The target is the UPF0301 protein CHR90_04150, from Elstera.

Target sequence: MSESQYLTGQFLIAMPQLTEKPFARSLIYLCAHNADGAMGLIVNQRAGTMKFQDVFSQLEVEAAADIGDARVHFGGPVEPRRGFVLHSTDRLEESSMIVAEDVALTSTIDILRAIAEGQGPRRAMLALGYAGWSAGQLDKEIQSNSWLSVEPDDALLFDADLDTKWHRAIAKLGVDITMLSSEAGHA

Starting minibinder: MSEYEEFFEFAEKFLDEVENGEEEFTEESGEIFYDIIYLLAKIDLSELSEEEQEKVRDYRRRTLDIMFQ

In silico complex, binder last:
């Protein structure tokens, strides 16, 4: 597979025929995709009713007002209690992995402390768990039309309106939503 | 005596099972973990004895360790 076929830093849109939970109607931000496999975070599903402020309370620090109301995401079924912070690159920790020009992934508590104290990064989301693919697995799933890819945008990635993200990502492709939606046949 | 005694017993057992690798993740157990974090965040420590406050602080630290080691 050529280098241009790896999709690190792109959205994966679950096609309607993909019905396996938790991936049905999911939007995934792909954090890594290479010859060894892939790793991504679901960005449109909630971890129960949990918000950033609930996690900040565990840190015993004063929270920044803006992000405290943001929901914590269910990121996927692998290591489903482990925290991953997807965030803007204006603040990095030593362990941060730069995924794209303006997007980094960090899984250490220090990034949360910085966020809670209002010291950046400017935009962040917290996910618990991740989606994983073994070597070649994502490539095969794309070939079988389980996923479409699209260039992300920061507004959609970090937007608080999780319920519309899947549909809005499809709209970026310019395709007719009724051809992709499970509701296409009822009108 | 507080209304949290049943919750503390439950949280202790659940967190211990997660930490020891004895708790298998399911949709239900994932939601239980989320609920424990949510409930811990809402507890007003000023309403608790020192012993109970230490339990809450201990559970808060353990949930963070599970998430972020």
């Amino acid at each position: 597979m050529s280098e241009s076929q790896y999709l690190t830093g792109q959205f994966l849109i679950a096609m309607p025929q993909l019905t396996e939970k938790p991936f049905a109607r999911s939007l995934i931000y792909l954090c890594a995709h290479n010859a060894d496999g892939a790793m991504g975070l679901i960005v449109n599903q909630r971890a129960g009713t949990m918000k950033f402020q609930d996690v900040f309370s565990q840190l015993e620090v004063e929270a920044a007002a803006d992000i405290g109301d943001a929901r914590v995401h269910f990121g996927g079924p692998v290591e489903p209690r482990r925290g991953f912070v997807l965030h803007s690159t204006d603040r990095l920790e030593e362990s941060s992995m730069i995924v794209a020009e303006d997007v980094a992934l960090t899984s250490t508590i220090d990034i949360l402390r910085a966020i809670a104290e209002g010291q950046g990064p400017r935009r962040a989301m917290l996910a618990l768990g991740y989606a994983g693919w073994s070597a070649g697995q994502l490539d095969k799933e794309i070939q079988s039309n389980s996923w479409l890819s699209v260039e992300p945008d920061d507004a959609l990635l970090f937007d608080a309106d999780l319920d519309t993200k899947w549909h809005r990502a499809i709209a970026k492709l310019g395709v007719d939503i009724t051809m992709l939606s499970s509701e296409a046949g009822h009108a | 005596m507080s209304e949290y005694e049943e919750f503390f017993e439950f949280a202790e057992k659940f967190l211990d099972e997660v930490e020891n690798g004895e708790e298998e993740f399911t949709e239900e157990s994932g939601e239980i973990f989320y609920d424990i974090i949510y409930l811990l965040a809402k507890i007003d420590l000023s309403e608790l004895s020192e012993e109970e406050q230490e339990k809450v602080r201990d559970y808060r630290r353990r949930t963070l360790d599970i998430m972020f080691q």

Every structure and outcome here comes from computational prediction, and none has been measured.

## Valine at position 37

The binder's Ile37, in helix 2, lies against target Met50, Asp54 and Gln58, and its backbone hydrogen-bonds to Gln58. What does p.Ile37Val do to predicted binding?

Nothing notable, so the starting design remains the parent sequence. Valine lets go of Asp54 but keeps the rest, suggesting that the extra methyl group is dispensable.

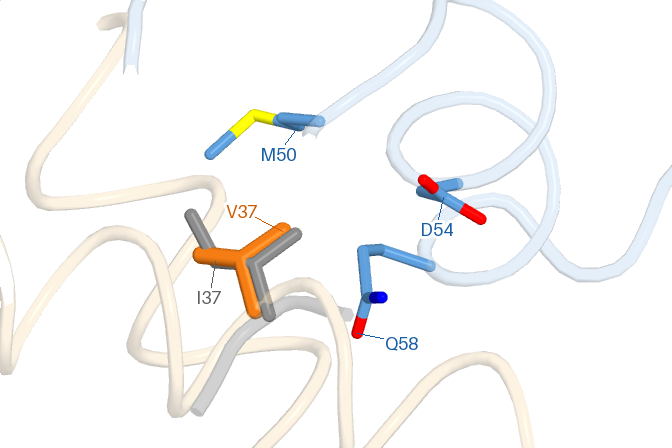
The p.Ile37Val edit beside target Met50, Asp54 and Gln58, with the old side chain gray, the new one orange and target residues blue. Dashes in these pictures mark polar contacts in a single prediction; the text goes by what most predictions agree on, which may be fewer bonds.

## Isoleucine at position 14

In the binder's helix 1, Phe14 only grazes target Arg81. How is p.Phe14Ile expected to compare with the parent sequence?

It is likely comparable, and is set aside. Isoleucine makes no lasting contact with the target, but there was probably little to lose.

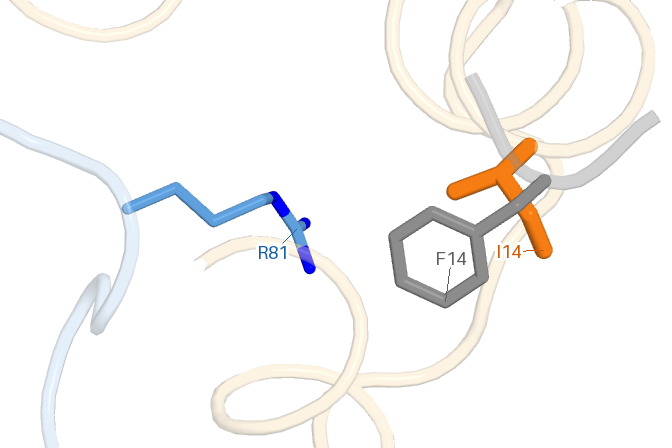
The p.Phe14Ile edit near target Arg81.

## Positions 60 and 64

In binder helix 3, Arg60 rests on target Gln58, while Leu64 meets Gln58, Leu59 and Ile109. Can I order p.Arg60Thr with p.Leu64Met without expecting to lose binding?

No, predicted binding drops, and the parent sequence stays. Both new residues keep the old partners, and Met64 also reaches target Val55. Binder Thr63 gains a hydrogen bond to Gln58, but binder Ile37 loses its packing against Asp54 and Gln58. That rearrangement may be the cost, though neither edit can be singled out.

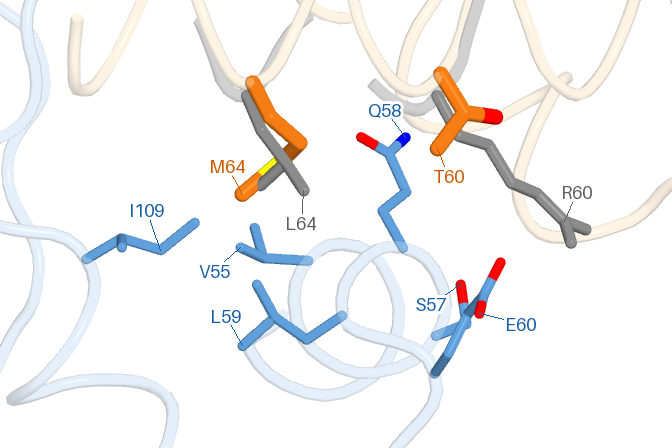
The p.Arg60Thr and p.Leu64Met edits among target Val55, Ser57, Gln58, Leu59, Glu60 and Ile109.

## Alanine at position 37

Suppose p.Ile37Ala trims away most of the binder side chain that meets target Met50, Asp54 and Gln58. Is binding predicted to drop?

No, it stays about level, and the edit is not kept. Alanine gives up that packing yet retains the backbone hydrogen bond to Gln58. Binder Tyr34 gains contacts with target Phe74 and Pro80, which may compensate.

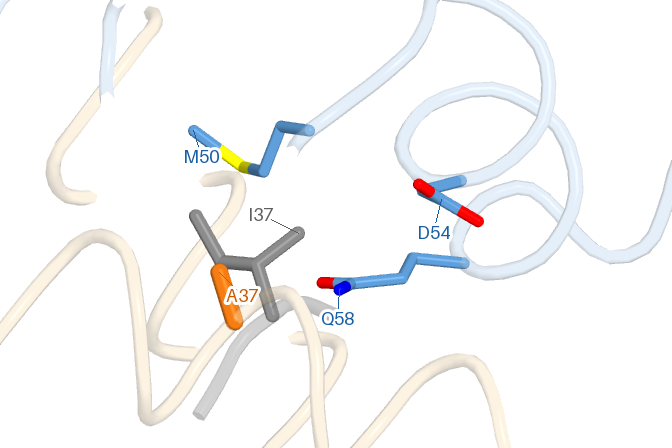
The p.Ile37Ala edit beside target Met50, Asp54 and Gln58.

## Tryptophan at position 25

Phe25, in a binder loop, leans on target Pro80. What does p.Phe25Trp do to modelled binding?

It holds steady, leaving the parent sequence unchanged. The larger ring reaches both Pro80 and Arg81, but binder Val18 loses touch with Arg81, so the mutant may simply trade one contact for another.

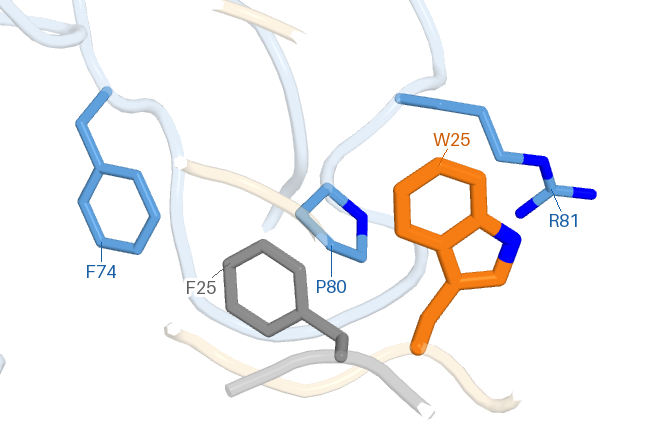
The p.Phe25Trp edit near target Phe74, Pro80 and Arg81.

## Positions 67 and 68

Near the end of binder helix 3, Met67 touches target Leu128 and forms a backbone-to-backbone hydrogen bond with Gly83. Binder Phe68 nestles among target Gly83, Ser107, Thr108, Ile109, Leu112 and Leu126. What should we expect from p.Met67Tyr with p.Phe68Asn?

Predicted binding is severely impaired, and both edits are dropped. The mutant cannot be placed reliably on the target, so its contacts are unknown. Polar asparagine seems a poor match for a largely hydrophobic pocket, and tyrosine may be too bulky, but either or both could be responsible.

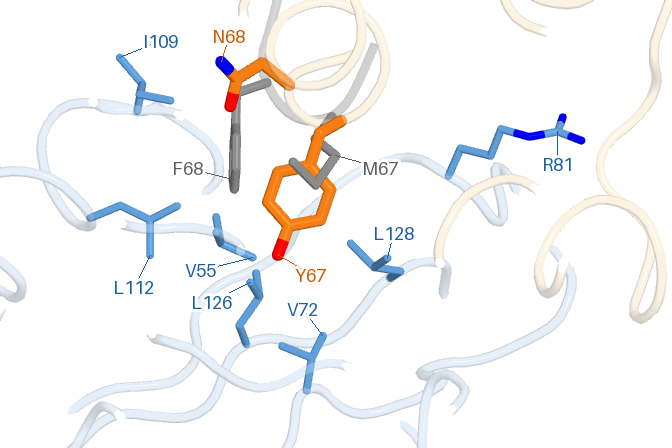
The p.Met67Tyr and p.Phe68Asn mutant laid onto the parent sequence's pose, with target Val55, Val72, Arg81, Ile109, Leu112, Leu126 and Leu128.

## Leucine at position 33

The ring of binder Phe33, in helix 2, sits against target Arg81. Can I order p.Phe33Leu and expect to keep binding?

No, predicted binding falls sharply, so Phe33 stays. Leucine still touches Arg81, and the contacts alone do not explain the loss. One possibility is that arginine's flat, charged end favors an aromatic face, a cation–π interaction that leucine cannot offer.

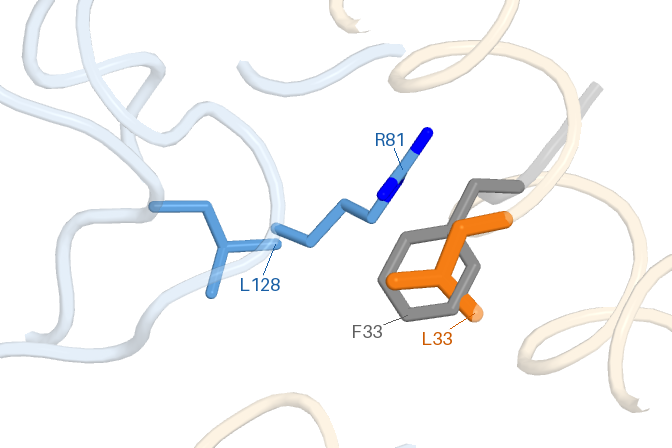
The p.Phe33Leu edit near target Arg81 and Leu128.

## Threonine at position 37

With p.Ile37Thr, a hydroxyl enters the binder position facing target Met50, Asp54 and Gln58. Is binding predicted to drop?

No, it remains about level, and the parent sequence stands. Threonine keeps the Met50 contact and the backbone bond to Gln58. That bond also survives with valine and alanine, and may matter more than the side chain.

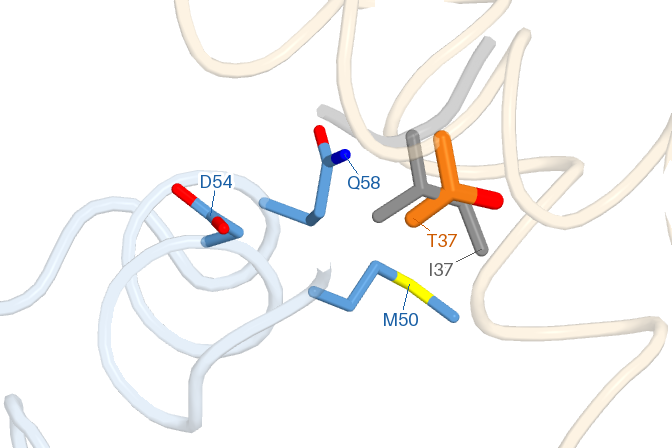
The p.Ile37Thr edit beside target Met50, Asp54 and Gln58.

## Positions 14 and 37

Binder Phe14 brushes target Arg81, and binder Ile37 meets Met50, Asp54 and Gln58. What does combining p.Phe14Leu with p.Ile37Val do to predicted binding?

Very little, and neither edit is retained. Leu14 has no stable target partner, while Val37 holds Met50 and the backbone bond to Gln58. This fits the tolerance already seen at both positions.

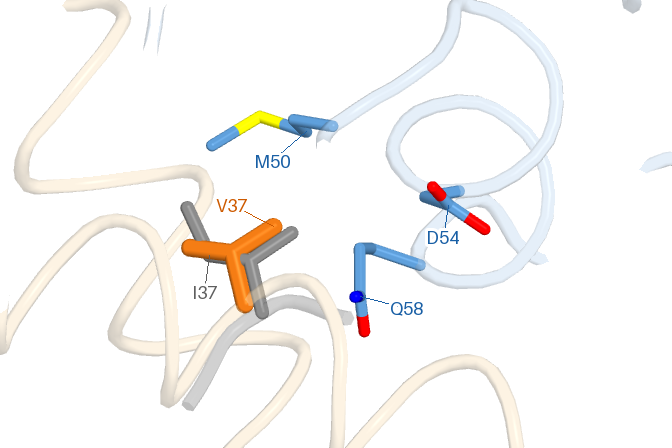
The mutant's p.Ile37Val edit beside target Met50, Asp54 and Gln58.

## Positions 34 and 66

Tyr34, in binder helix 2, spreads across target Ala47, Gly48, Met50 and Leu128, while Ile66, in helix 3, touches Arg81. How is p.Tyr34Asp with p.Ile66Met expected to fare?

Binding is likely impaired, so the parent sequence stays. Asp34 keeps only Met50, and Met66 merely skims target Arg81 and Arg82. Replacing a broad ring with a short, charged group on a nonpolar surface is a plausible cause, though the loosened contact at position 66 may contribute.

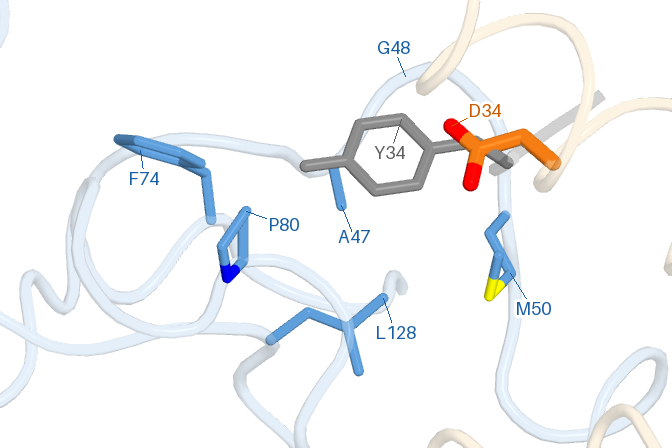
The mutant's p.Tyr34Asp edit among target Ala47, Gly48, Met50, Phe74, Pro80 and Leu128.

## Valine at position 38

Tyr38, in binder helix 2, makes only glancing contact with target Thr49 and Asp54. Can I order p.Tyr38Val without expecting to lose binding?

Yes, predicted binding improves, and this mutant becomes the parent sequence. Valine settles against target Met50. A compact hydrophobic group probably fits that methionine better than a long ring that hardly engages the surface.

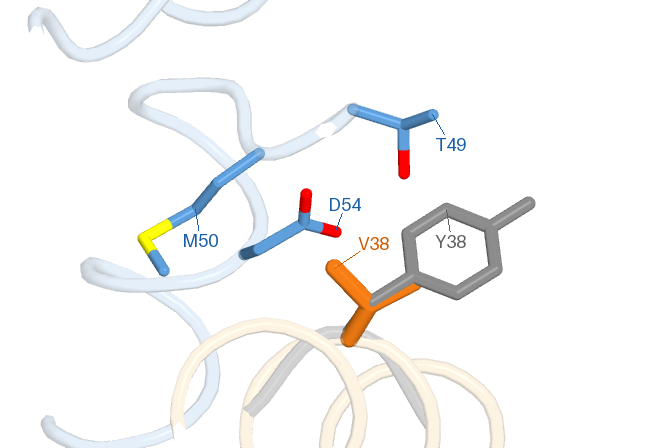
The p.Tyr38Val edit near target Thr49, Met50 and Asp54.

## Methionine at position 27

Glu27, early in binder helix 2, has no persistent contact with the target. If p.Glu27Met joins Val38, is binding predicted to drop?

No, it stays about level, and the parent sequence keeps Glu27. Methionine reaches a nonpolar patch formed by target Pro22, Phe74 and Pro77. However, binder Phe25 shifts from Pro80 to Arg81 and binder Phe68 loses Leu126, which may offset the gain.

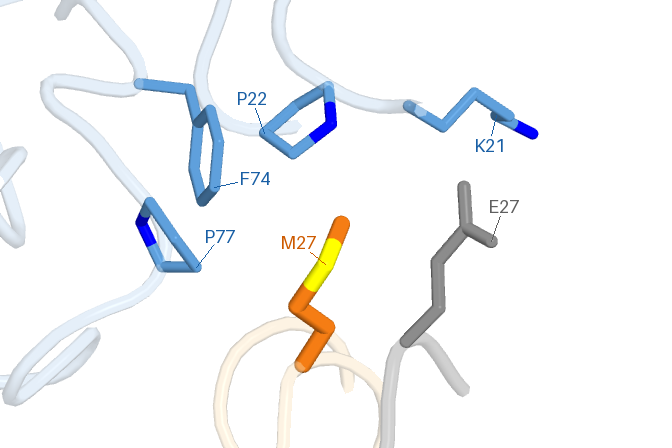
The p.Glu27Met edit near target Lys21, Pro22, Phe74 and Pro77.

## Lysine at position 57

Arg57, in binder helix 3, forms a salt bridge with target Glu60. What does p.Arg57Lys do to predicted binding?

Nothing notable, and arginine stays. Lysine keeps the positive charge but only just reaches Glu60, suggesting that the salt bridge contributes little.

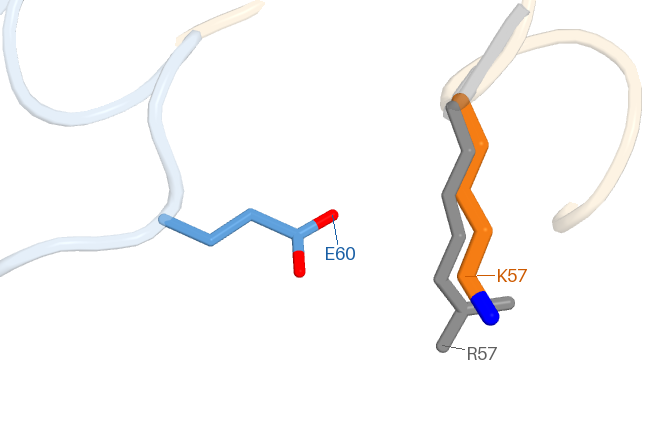
The p.Arg57Lys edit near target Glu60.

## Aspartate at position 18

Val18, in binder helix 1, lies alongside target Arg81. How is p.Val18Asp expected to compare with the parent sequence?

It likely binds less well, and is discarded. Aspartate keeps the contact and adds a salt bridge to Arg81, so the contacts do not account for the decline. Perhaps shielding its charge from water costs more than the bridge returns, or aspartate unsettles the helix.

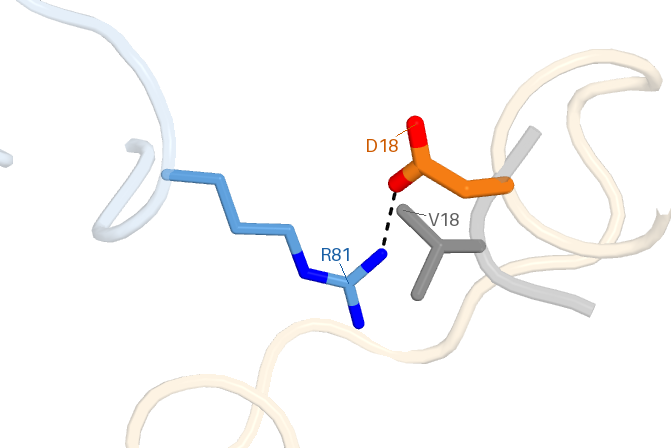
The p.Val18Asp edit beside target Arg81.

## Positions 25 and 27

Binder Phe25 rests on target Pro80, while binder Glu27 has no steady partner on the target. Can I order p.Phe25Asp with p.Glu27Met and expect to keep binding?

Yes, predicted binding improves, and both edits join Val38 in the new parent sequence. Asp25 forms a salt bridge with target Arg81, and Met27 covers Pro22, Phe74 and Pro77. The backbone of binder Glu24 also hydrogen-bonds to Arg81, as it did with Met27 alone.

Since Met27 alone made little difference, Asp25 appears to tip the balance, though it may need the methionine. A loop may accommodate this charge more easily than helical position 18 does.

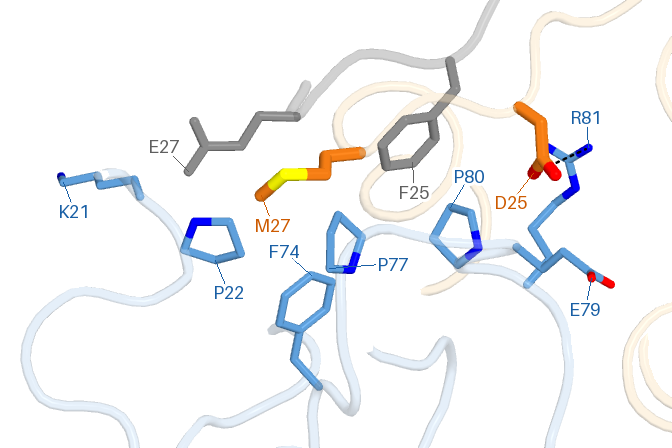
The p.Phe25Asp and p.Glu27Met edits with target Lys21, Pro22, Phe74, Pro77, Glu79, Pro80 and Arg81.

## Positions 24 and 27

The binder's loop residue Glu24 now holds target Arg81 through its backbone, and binder Met27 touches Pro22, Phe74 and Pro77. With p.Glu24Arg and p.Met27Trp, is binding predicted to drop?

No, it holds about level, and neither edit is kept. Arg24 preserves the backbone bond, while Trp27 exchanges target Pro77 for Lys21. The patch seems to accept either large hydrophobic side chain.

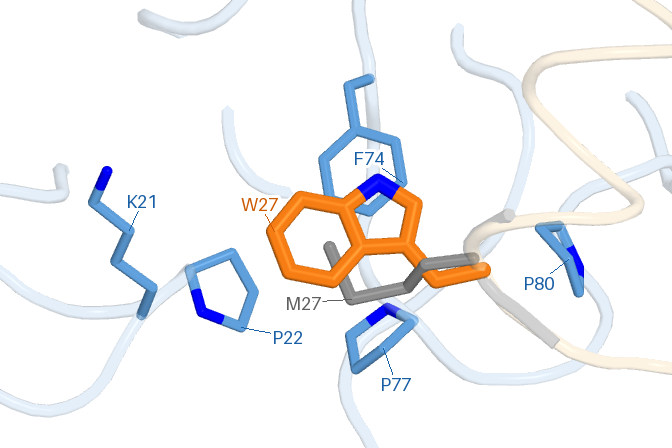
The mutant's p.Met27Trp edit near target Lys21, Pro22, Phe74, Pro77 and Pro80.

## Serine at position 24

Binder Glu24 reaches target Arg81 with a backbone hydrogen bond. What does p.Glu24Ser do to modelled binding?

It holds steady, and the parent sequence stays. Serine makes the same bond, as arginine did, so the side chain here probably matters little.

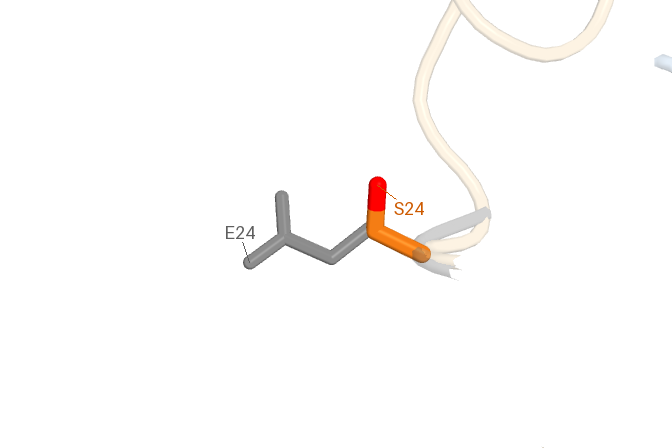
The p.Glu24Ser edit, with no target residue close enough to be drawn.

## What this target wants

The best design carries p.Phe25Asp, p.Glu27Met and p.Tyr38Val. It has a confidently modelled interface and is predicted to bind far better than the starting design.

Final sequence: MSEYEEFFEFAEKFLDEVENGEEEDTMESGEIFYDIIVLLAKIDLSELSEEEQEKVRDYRRRTLDIMFQ

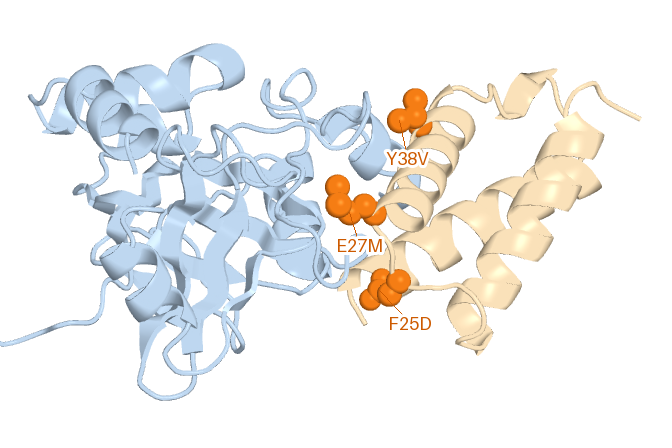
The final complex, with the target pale blue, the binder pale orange and the side chains that differ from the start as orange spheres.

Around target Arg81, the predictions favor aromatic Phe33, nonpolar Val18 and, with Met27 present, an acidic residue at binder position 25. Binder Ser29 and the backbone at position 24 add hydrogen bonds to the same arginine.

Elsewhere they favor hydrophobic side chains that fit: compact Val38 against target Met50, and methionine or tryptophan at binder position 27 against Pro22 and Phe74. They also support keeping the binder's Tyr34 over Met50 and Leu128, Phe68 in the pocket by Ile109 and Leu112, and Arg60, Leu64, Ile66 and Met67, although these residues were only changed in pairs.

Binder positions 14, 24 and 37 tolerate the replacements tried, and position 57 accepts lysine. The predictions argue against leucine at 33, aspartate at 18, and the paired edits that put charged or polar residues in place of the rings at 34 and 68. Added contacts, even salt bridges, do not reliably improve predicted binding.